The target is a DUF3168 domain-containing protein.

Target sequence: MSHLRQQIRERAATTLTGLSTTGSNVFQSRTYPLERASLPGICIFTNEETSEIQSQGNPRNIQKILSLSIQGFASSSTGVDDTLDTISKEVEIAMQGDIRLNNLAQDSYLSETSISISGEGEKEIGSVTLTYTVIYQHAENNPGAAL

Starting nanobody, numbered sequentially along the chain: QVQLQESGGGLVQAGGSLRLSCAASGSTDSIPRMGWYRQAPGKEREFVAGISLALFTEYADSVKGRFTISRDNAKNTVYLQMNSLKPEDTAVYYCAVEELVWRDDGGFEWTSRTYWGQGTQVTVSS

Folding the sequences together gives this model.
């Protein structure tokens, strides 16, 4: 059984596949694969995670606070911001409908949004990063099974 | 791994309604999309409607405004409400389910596998 962090990332990819703006262009990588996928699309990856002891004994219950990044990418000739805002809206709706991420997590919520746009010629390429805080627990000796 | 149980087909007069159901069982935790295709005699199977886990919908132009797809995630069941039926809607309707599967290509990518139901006949008489 894979680590819960991996299961959470995979669940988010499932939840975010088939949105109106990005369709099947959903990847679990830190960079968008422009050579083989069209825009707009989404990358999903995990970042920092903190651990806290929640019980005494052996094994203990461990709470994890995970940073999950959902990064949307778009290109437009006249205003990529509208497309990025549409991606953000659809992601937020989808994630709100799956707060517990198939019961892998106790909670998840949007904690930060960051937008970056770079222009080149007549087209803009931009990204929006929606950082979700995901809270999950497991027994110290069993990080693949959610409590 | 995924097994599909379709129901709700039948014979109906033009202008009538039918509701199709498809329940998925087995390994259902990685089903991003469920939907319906149809195949009339002598024609290729064509897309009718799809719905994502987050309840985003897509319809073929020929059924927009007449058909409504919905999904109950707790039951892993997709429904197709078909209203204002026409003789041209006569076909075998197939439930389709995408399952995400692991790809062993050294990366963080996955691929999908499509499972098909056995099909249910819908016949619309004049």
């Amino acid at each position: 059984m894979s680590h819960l962090r991996q299961q959470i990332r995979e669940r988010a990819a499932t939840t975010l596949t088939g949105l109106s703006t990005t369709g099947s262009n959903v990847f679990q990588s830190r960079t968008y694969p422009l050579e083989r996928a069209s825009l707009p699309g989404i990358c999903i990856f995990t970042n920092e995670e903190t651990s806290e002891i929640q019980s005494q004994g052996n094994p203990r219950n461990i709470q994890k606070i995970l940073s999950l990044s959902i990064q949307g990418f778009a290109s437009s000739s006249t205003g990529v911001d509208d497309t990025l805002d549409t991606i953000s809206k659809e992601v937020e709706i989808a994630m709100q409908g799956d707060i517990r991420l198939n019961n892998l997590a106790q909670d998840s919520y949007l904690s930060e949004t960051s937008i970056s746009i770079s222009g080149e010629g007549e087209k803009e390429i931009g990204s929006v990063t929606l950082t979700y805080t995901v809270i999950y627990q497991h027994a110290e000796n069993n990080p693949g099974a959610a409590l | 791994q995924v097994q599909l149980q379709e129901s709700g087909g039948g014979l109906v007069q033009a202008g009538g309604s039918l509701r199709l159901s498809c329940a998925a069982s087995g390994s259902t935790d990685s089903i991003p999309r469920m939907g319906w295709y149809r195949q009339a005699p002598g024609k290729e199977r064509e897309f009718v409607a799809g719905i994502s886990l987050a309840l985003f919908t897509e319809y073929a132009d020929s059924v927009k405004g007449r058909f409504t797809i919905s999904r109950d995630n707790a039951k892993n069941t997709v429904y197709l409400q078909m209203n204002s039926l026409k003789p041209e809607d006569t076909a075998v309707y197939y439930c389709a389910v995408e399952e995400l599967v692991w790809r062993d290509d050294g990366g963080f990518e996955w691929t999908s596998r499509t499972y098909w139901g056995q099909g249910t006949q819908v016949t619309v008489s004049s």

All structures and binding outcomes here are predictions, with no measurements behind them.

## Design 1: S112I

Ser112, in the binder's CDR3, has no steady contact with the target. Replacing it with isoleucine is expected to enhance affinity, and this design becomes the incumbent, the best so far and the basis for further edits. Ile112 only grazes target Ser24, while binder Trp110 shifts from target Thr17 to Glu10. The benefit may be indirect, with the branched side chain reshaping CDR3.

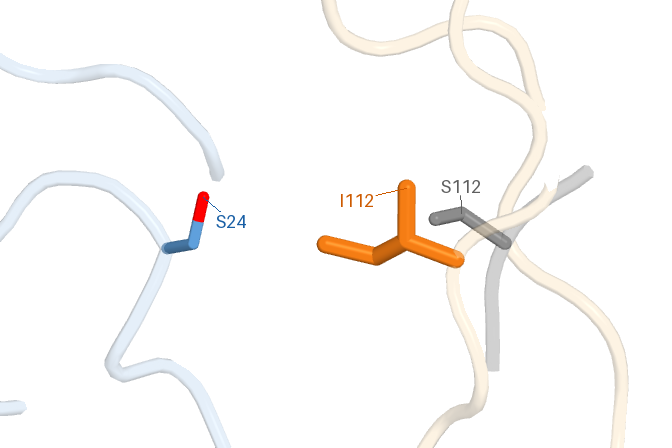
S112I beside target Ser24, with the old side chain gray, the new one orange and target residues blue. Only one of the repeated predictions is pictured each time, with dashes for its possible hydrogen bonds; the text counts only contacts that most of the models share.

## Design 2: L100H

Leu100 in CDR3 rests against Thr14, on a target helix. With histidine here, computed binding is essentially unchanged, and the incumbent stays. His100 lies against target Thr17 instead, and binder Trp110 moves from target Glu10 to Val26, apparently an even exchange.

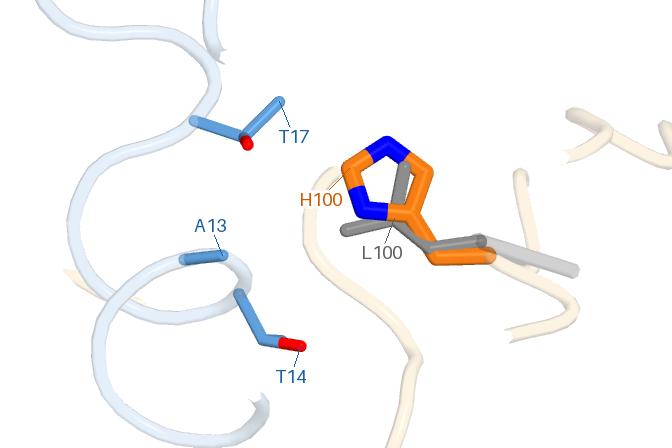
L100H with target Ala13, Thr14 and Thr17.

## Design 3: W102F

Trp102 in CDR3 makes only glancing contact with target Glu10. Computed binding goes up with phenylalanine, giving a new incumbent. Phe102 packs against Glu10, which binder Trp110 leaves. Binder Phe108 now lies against target Arg9 and Gln28 and hydrogen-bonds to the latter through its own backbone. The smaller ring probably lets CDR3 settle closer, outweighing a lost salt bridge between binder Glu109 and target Arg36.

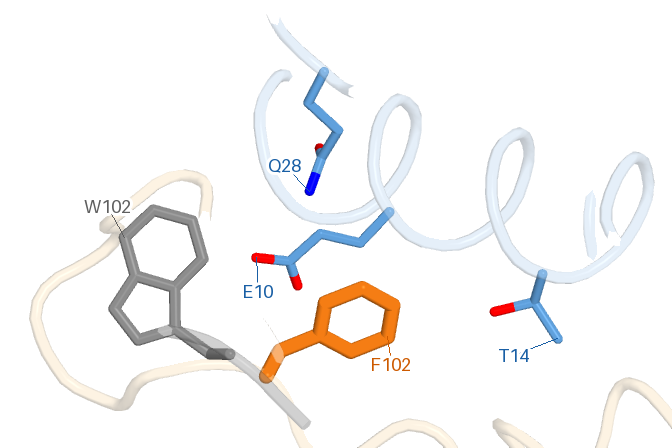
W102F with target Glu10, Thr14 and Gln28.

## Design 4: A54I

Ala54 in CDR2 sits against Ala94 on a target helix. Isoleucine is predicted to be strongly deleterious and is rejected. The model cannot place this binder with confidence, so new contacts cannot be read. Two alanines can approach very closely, and a branched side chain plausibly has no room.

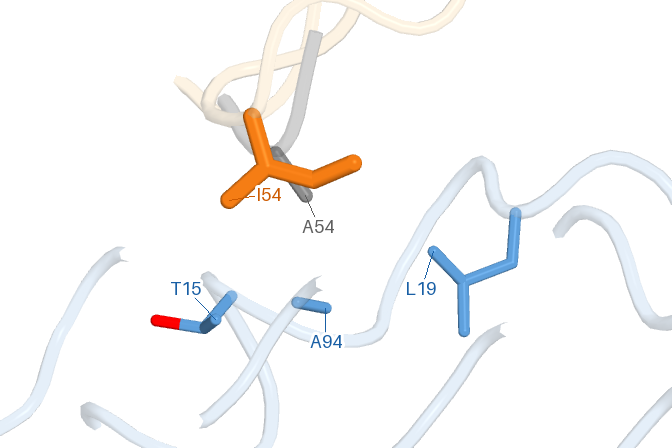
A54I with target Thr15, Leu19 and Ala94.

## Design 5: G106H

Gly106 in CDR3 brushes target Gln6 and Arg9. The histidine variant is less likely to bind, by the model, and is dropped. His106 finds no steady partner. Binder Phe108 loses its contact with target Arg9 and its hydrogen bond to Gln28, and binder Trp110 leaves target Ala13. Glycine may permit a backbone shape that positions these neighbors.

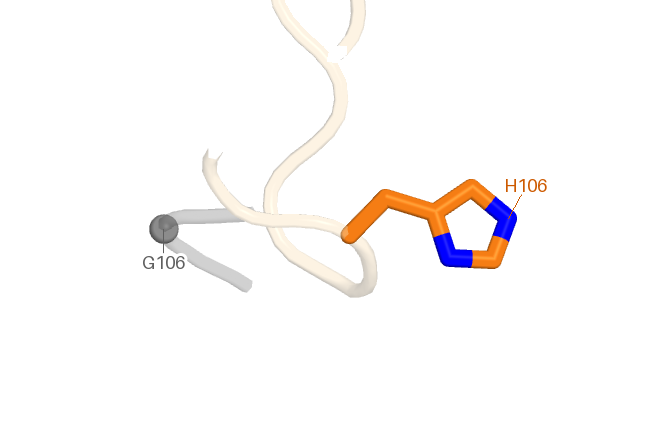
G106H, with the old binder laid onto the new pose and no target residue near enough to draw.

## Design 6: S52Q

Ser52 in CDR2 lies against Gly18 in a target loop. Computed binding goes down sharply with glutamine, so serine stays. No reliable pose emerges. Because glycine has no side chain, the binder here meets the target's backbone directly, probably leaving too little space for a longer residue.

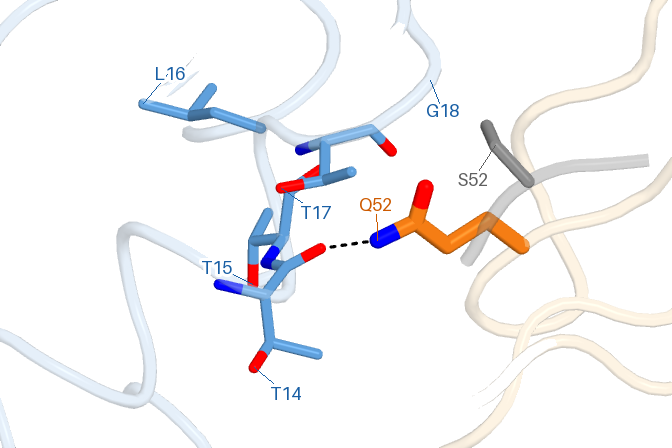
S52Q with the target segment from Thr14 to Gly18.

## Design 7: W110H

Trp110 in the incumbent's CDR3 contacts target Ala13, Val26 and Gln28. Histidine is predicted to be beneficial, and this design takes over as incumbent. His110 hydrogen-bonds to the backbone of Val26 and to Gln28, while still packing against Gln28. Binder Leu100 gains target Ala13, and binder Phe108 trades target Arg9 for Ser29. A compact ring that can both donate and accept hydrogen bonds seems to suit this loop's polar groups better than a bulky indole.

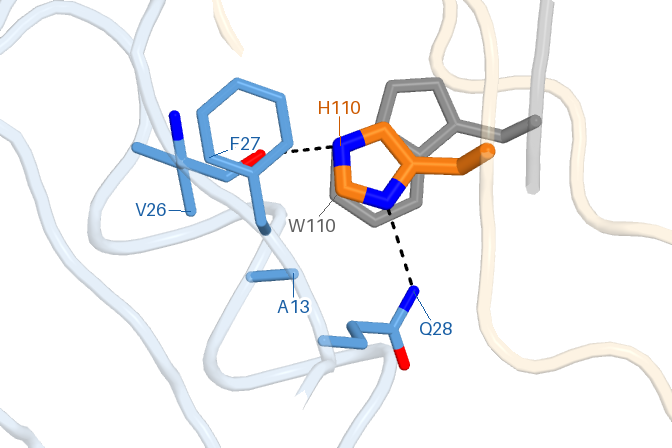
W110H with target Ala13, Val26, Phe27 and Gln28.

## Design 8: F108Y

Phe108 in CDR3 lies across target Gln28 and Ser29, its backbone hydrogen-bonded to Gln28. Tyrosine is predicted to be neutral and is not adopted. Tyr108 keeps the packing but loses the hydrogen bond, and binder His110 no longer packs on Gln28. The added hydroxyl appears to offer nothing, and the small losses seem tolerable.

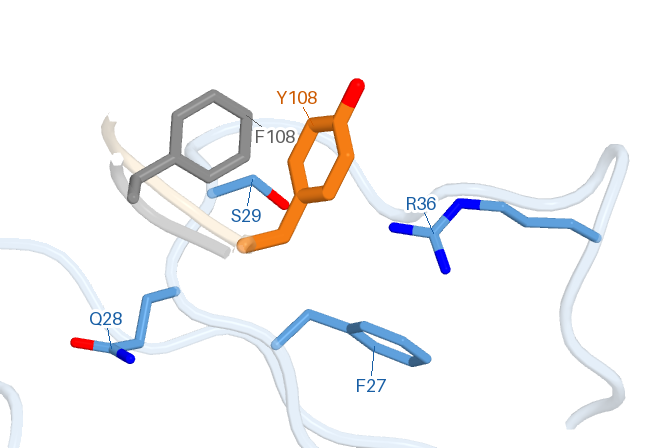
F108Y with target Phe27, Gln28, Ser29 and Arg36, the old binder laid onto the new pose.

## Design 9: L100N

Leu100 in the incumbent covers target Ala13 and Thr14. Asparagine is expected to reduce affinity, so leucine remains. Asn100 hydrogen-bonds to Thr14 but gives up the packing, and target Gln28 loses its hydrogen bond with binder Phe108 and its packing with His110. Since histidine was tolerated earlier, the problem is probably lost packing surface more than polarity itself.

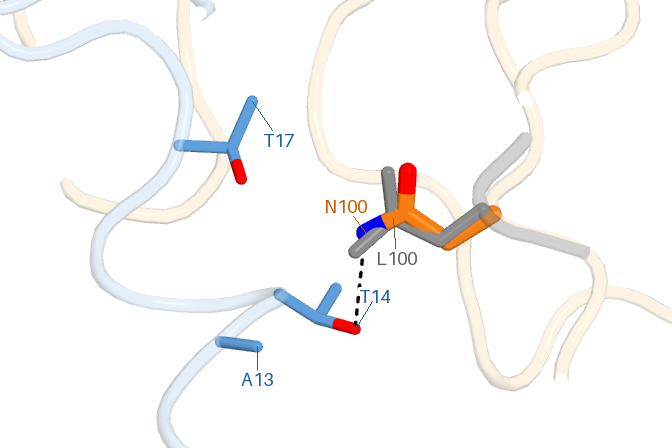
L100N with target Ala13, Thr14 and Thr17.

## Design 10: F108Q

This edit removes the binder's Phe108 ring from target Gln28 and Ser29. Computed binding holds about level, leaving the incumbent in place. Gln108 still packs against Gln28 and hydrogen-bonds to that residue's backbone, though the Ser29 contact goes. Together with the tyrosine result, this suggests that several side chains able to lie along Gln28 will serve.

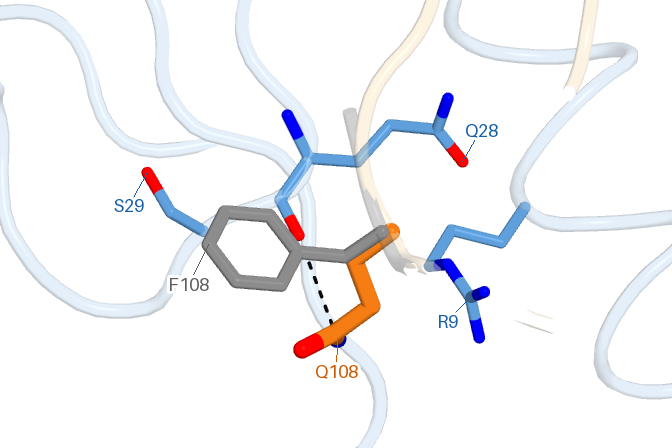
F108Q with target Arg9, Gln28 and Ser29.

## Design 11: S30L

Ser30 in CDR1 lightly touches target Thr14. Leucine makes the design less likely to bind, by the model, and is discarded. Leu30 merely skims target Glu10 and Thr14. Binder Phe102 gains contact with target Gln28, but Phe108 and His110 both lose their hydrogen bonds to it, and His110 its packing too. The extra bulk may disturb CDR3 while adding little of its own.

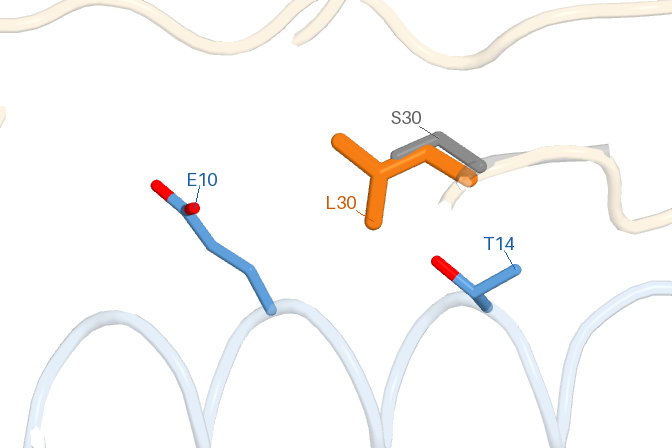
S30L with target Glu10 and Thr14.

## Design 12: F102W

Phe102 in CDR3 rests on target Glu10, and this edit restores the original tryptophan. Computed binding goes down, so phenylalanine is retained. Trp102 reaches target Glu10, Ala13 and Gln28, but binder Leu100 loses Ala13, Phe108 its hydrogen bond to Gln28, and His110 its bond to the Val26 backbone. The larger ring seems to gain contacts at its neighbors' expense.

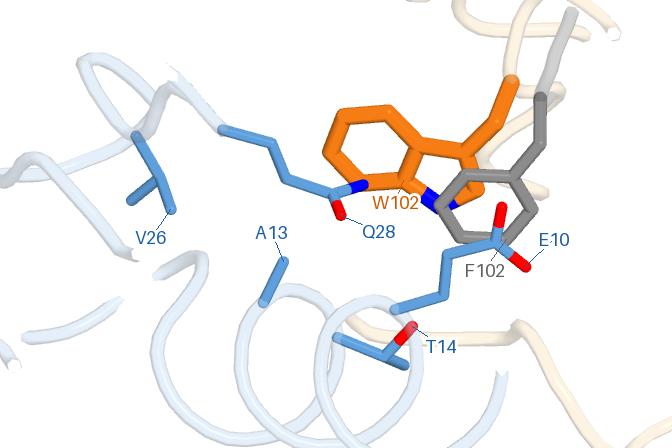
F102W with target Glu10, Ala13, Thr14, Val26 and Gln28.

## Design 13: S52K

Binder Ser52, against target Gly18, now becomes lysine. The edit is expected to reduce affinity greatly and is not kept. Lys52 hydrogen-bonds to the backbone of target Thr14 and Thr17 and packs on Thr15, Thr17 and Gly18. CDR1 rearranges: Ile31 gains target Arg11, Thr14 and Thr15, while Pro32 leaves Thr14 and Thr17 and Arg33 leaves Gly18. As with glutamine, a long side chain probably disrupts a close fit, whatever bonds it adds.

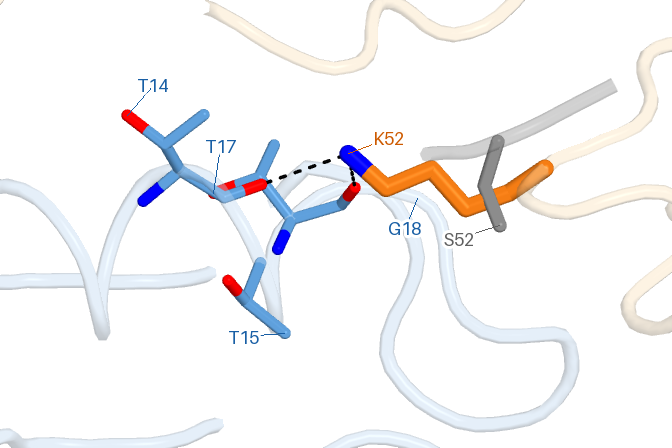
S52K with target Thr14, Thr15, Thr17 and Gly18.

## Design 14: F56R

Phe56 in CDR2 bridges Leu19 in a target loop and Glu90 and Ile93 on a target helix. With arginine, the design is far less likely to bind, by the model, and the incumbent stands. Arg56 keeps Leu19 and both packs on and hydrogen-bonds to target Ser20, but it abandons the helix, forming no salt bridge with Glu90. Binder His110 also loses its packing on target Gln28. A flexible, charged side chain is likely a poor cover for this largely hydrophobic patch.

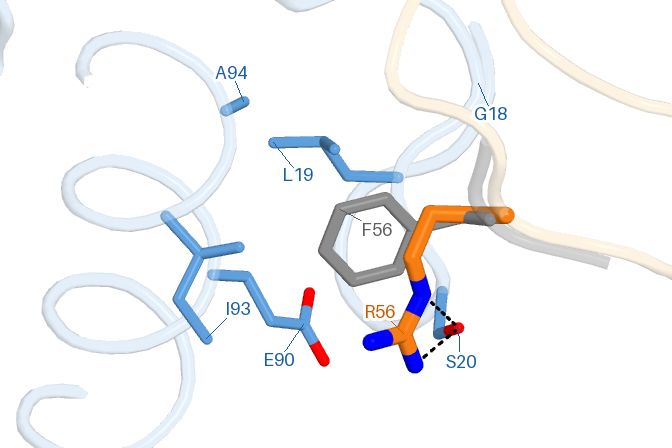
F56R with target Leu19, Ser20, Glu90 and Ile93.

## Design 15: D29E

Asp29 in CDR1 hydrogen-bonds through its backbone to target Arg11. Glutamate is predicted to be neutral, and the incumbent is unchanged. Glu29 makes the same bond, as might be expected when the main chain supplies the contact and the charge is conserved.

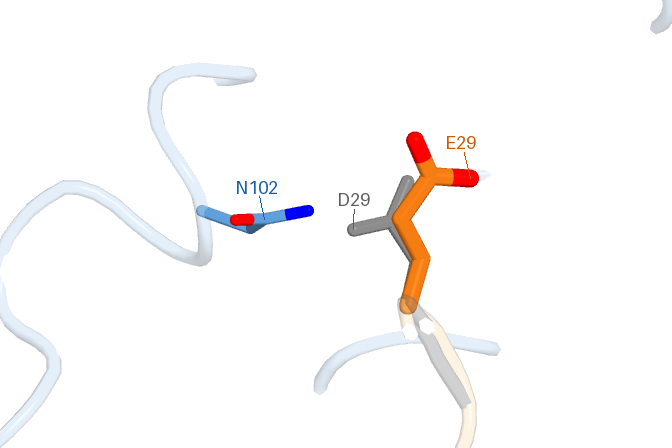
D29E near target Asn102.

## Design 16: L53F

Leu53 in CDR2 packs against target Thr14 and Thr15. Phenylalanine leaves computed binding about the same and is not carried forward. Phe53 keeps Thr15 and exchanges Thr14 for target Arg11 and Asp98, suggesting room for either hydrophobic side chain.

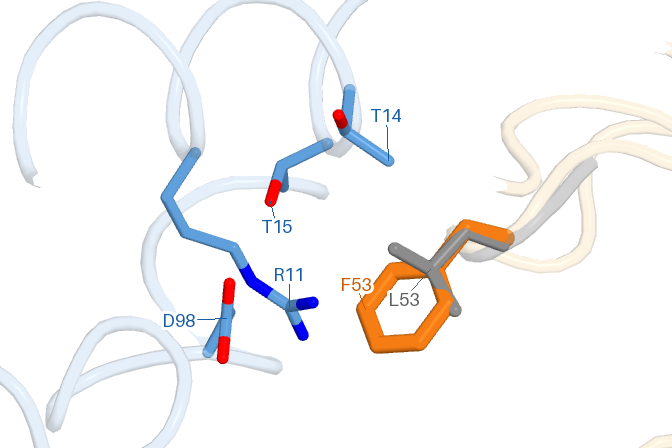
L53F with target Arg11, Thr14, Thr15 and Asp98.

## What the target favors

The best design is design 7, which combines S112I, W102F and W110H. It is far more likely to bind than the starting nanobody, by the model. Its interface is confidently predicted and includes the salt bridge from binder Glu109 to target Arg36.

Final sequence: QVQLQESGGGLVQAGGSLRLSCAASGSTDSIPRMGWYRQAPGKEREFVAGISLALFTEYADSVKGRFTISRDNAKNTVYLQMNSLKPEDTAVYYCAVEELVFRDDGGFEHTIRTYWGQGTQVTVSS

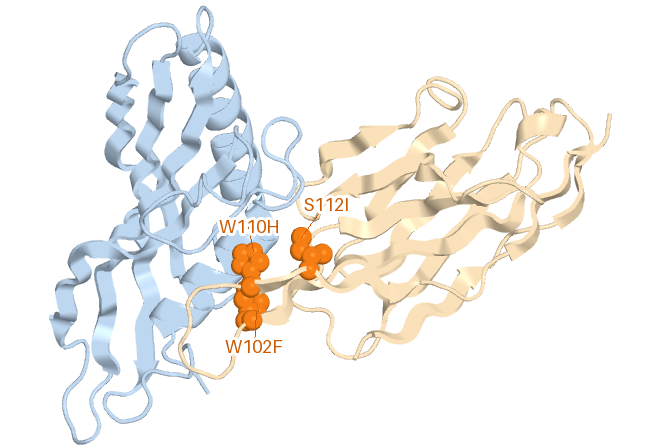
The final complex, with the target pale blue, the binder pale orange and side chains that differ from the start as orange spheres.

In CDR2, the predictions favor small residues at 52 and 54, facing target Gly18 and Ala94, and phenylalanine at 56, covering target Leu19 and Ile93. Leucine or phenylalanine serves at 53. In CDR1, the backbone at 29 bonds to target Arg11, while Pro32 and Arg33, neither of them varied, rest on target Thr14, Thr17 and Gly18.

In CDR3, they favor a side chain that packs well at 100, phenylalanine over tryptophan at 102 against target Glu10, and histidine at 110 to hydrogen-bond with target Val26 and Gln28. Isoleucine at 112 helps despite little direct contact, and 108 accepts phenylalanine, tyrosine or glutamine.

The predictions argue most strongly against enlarging binder positions 52 or 54 and against arginine at 56. They also disfavor added bulk at Ser30 or Gly106 and asparagine at 100. Extra contacts at one residue are a poor trade when they displace those its neighbors already make.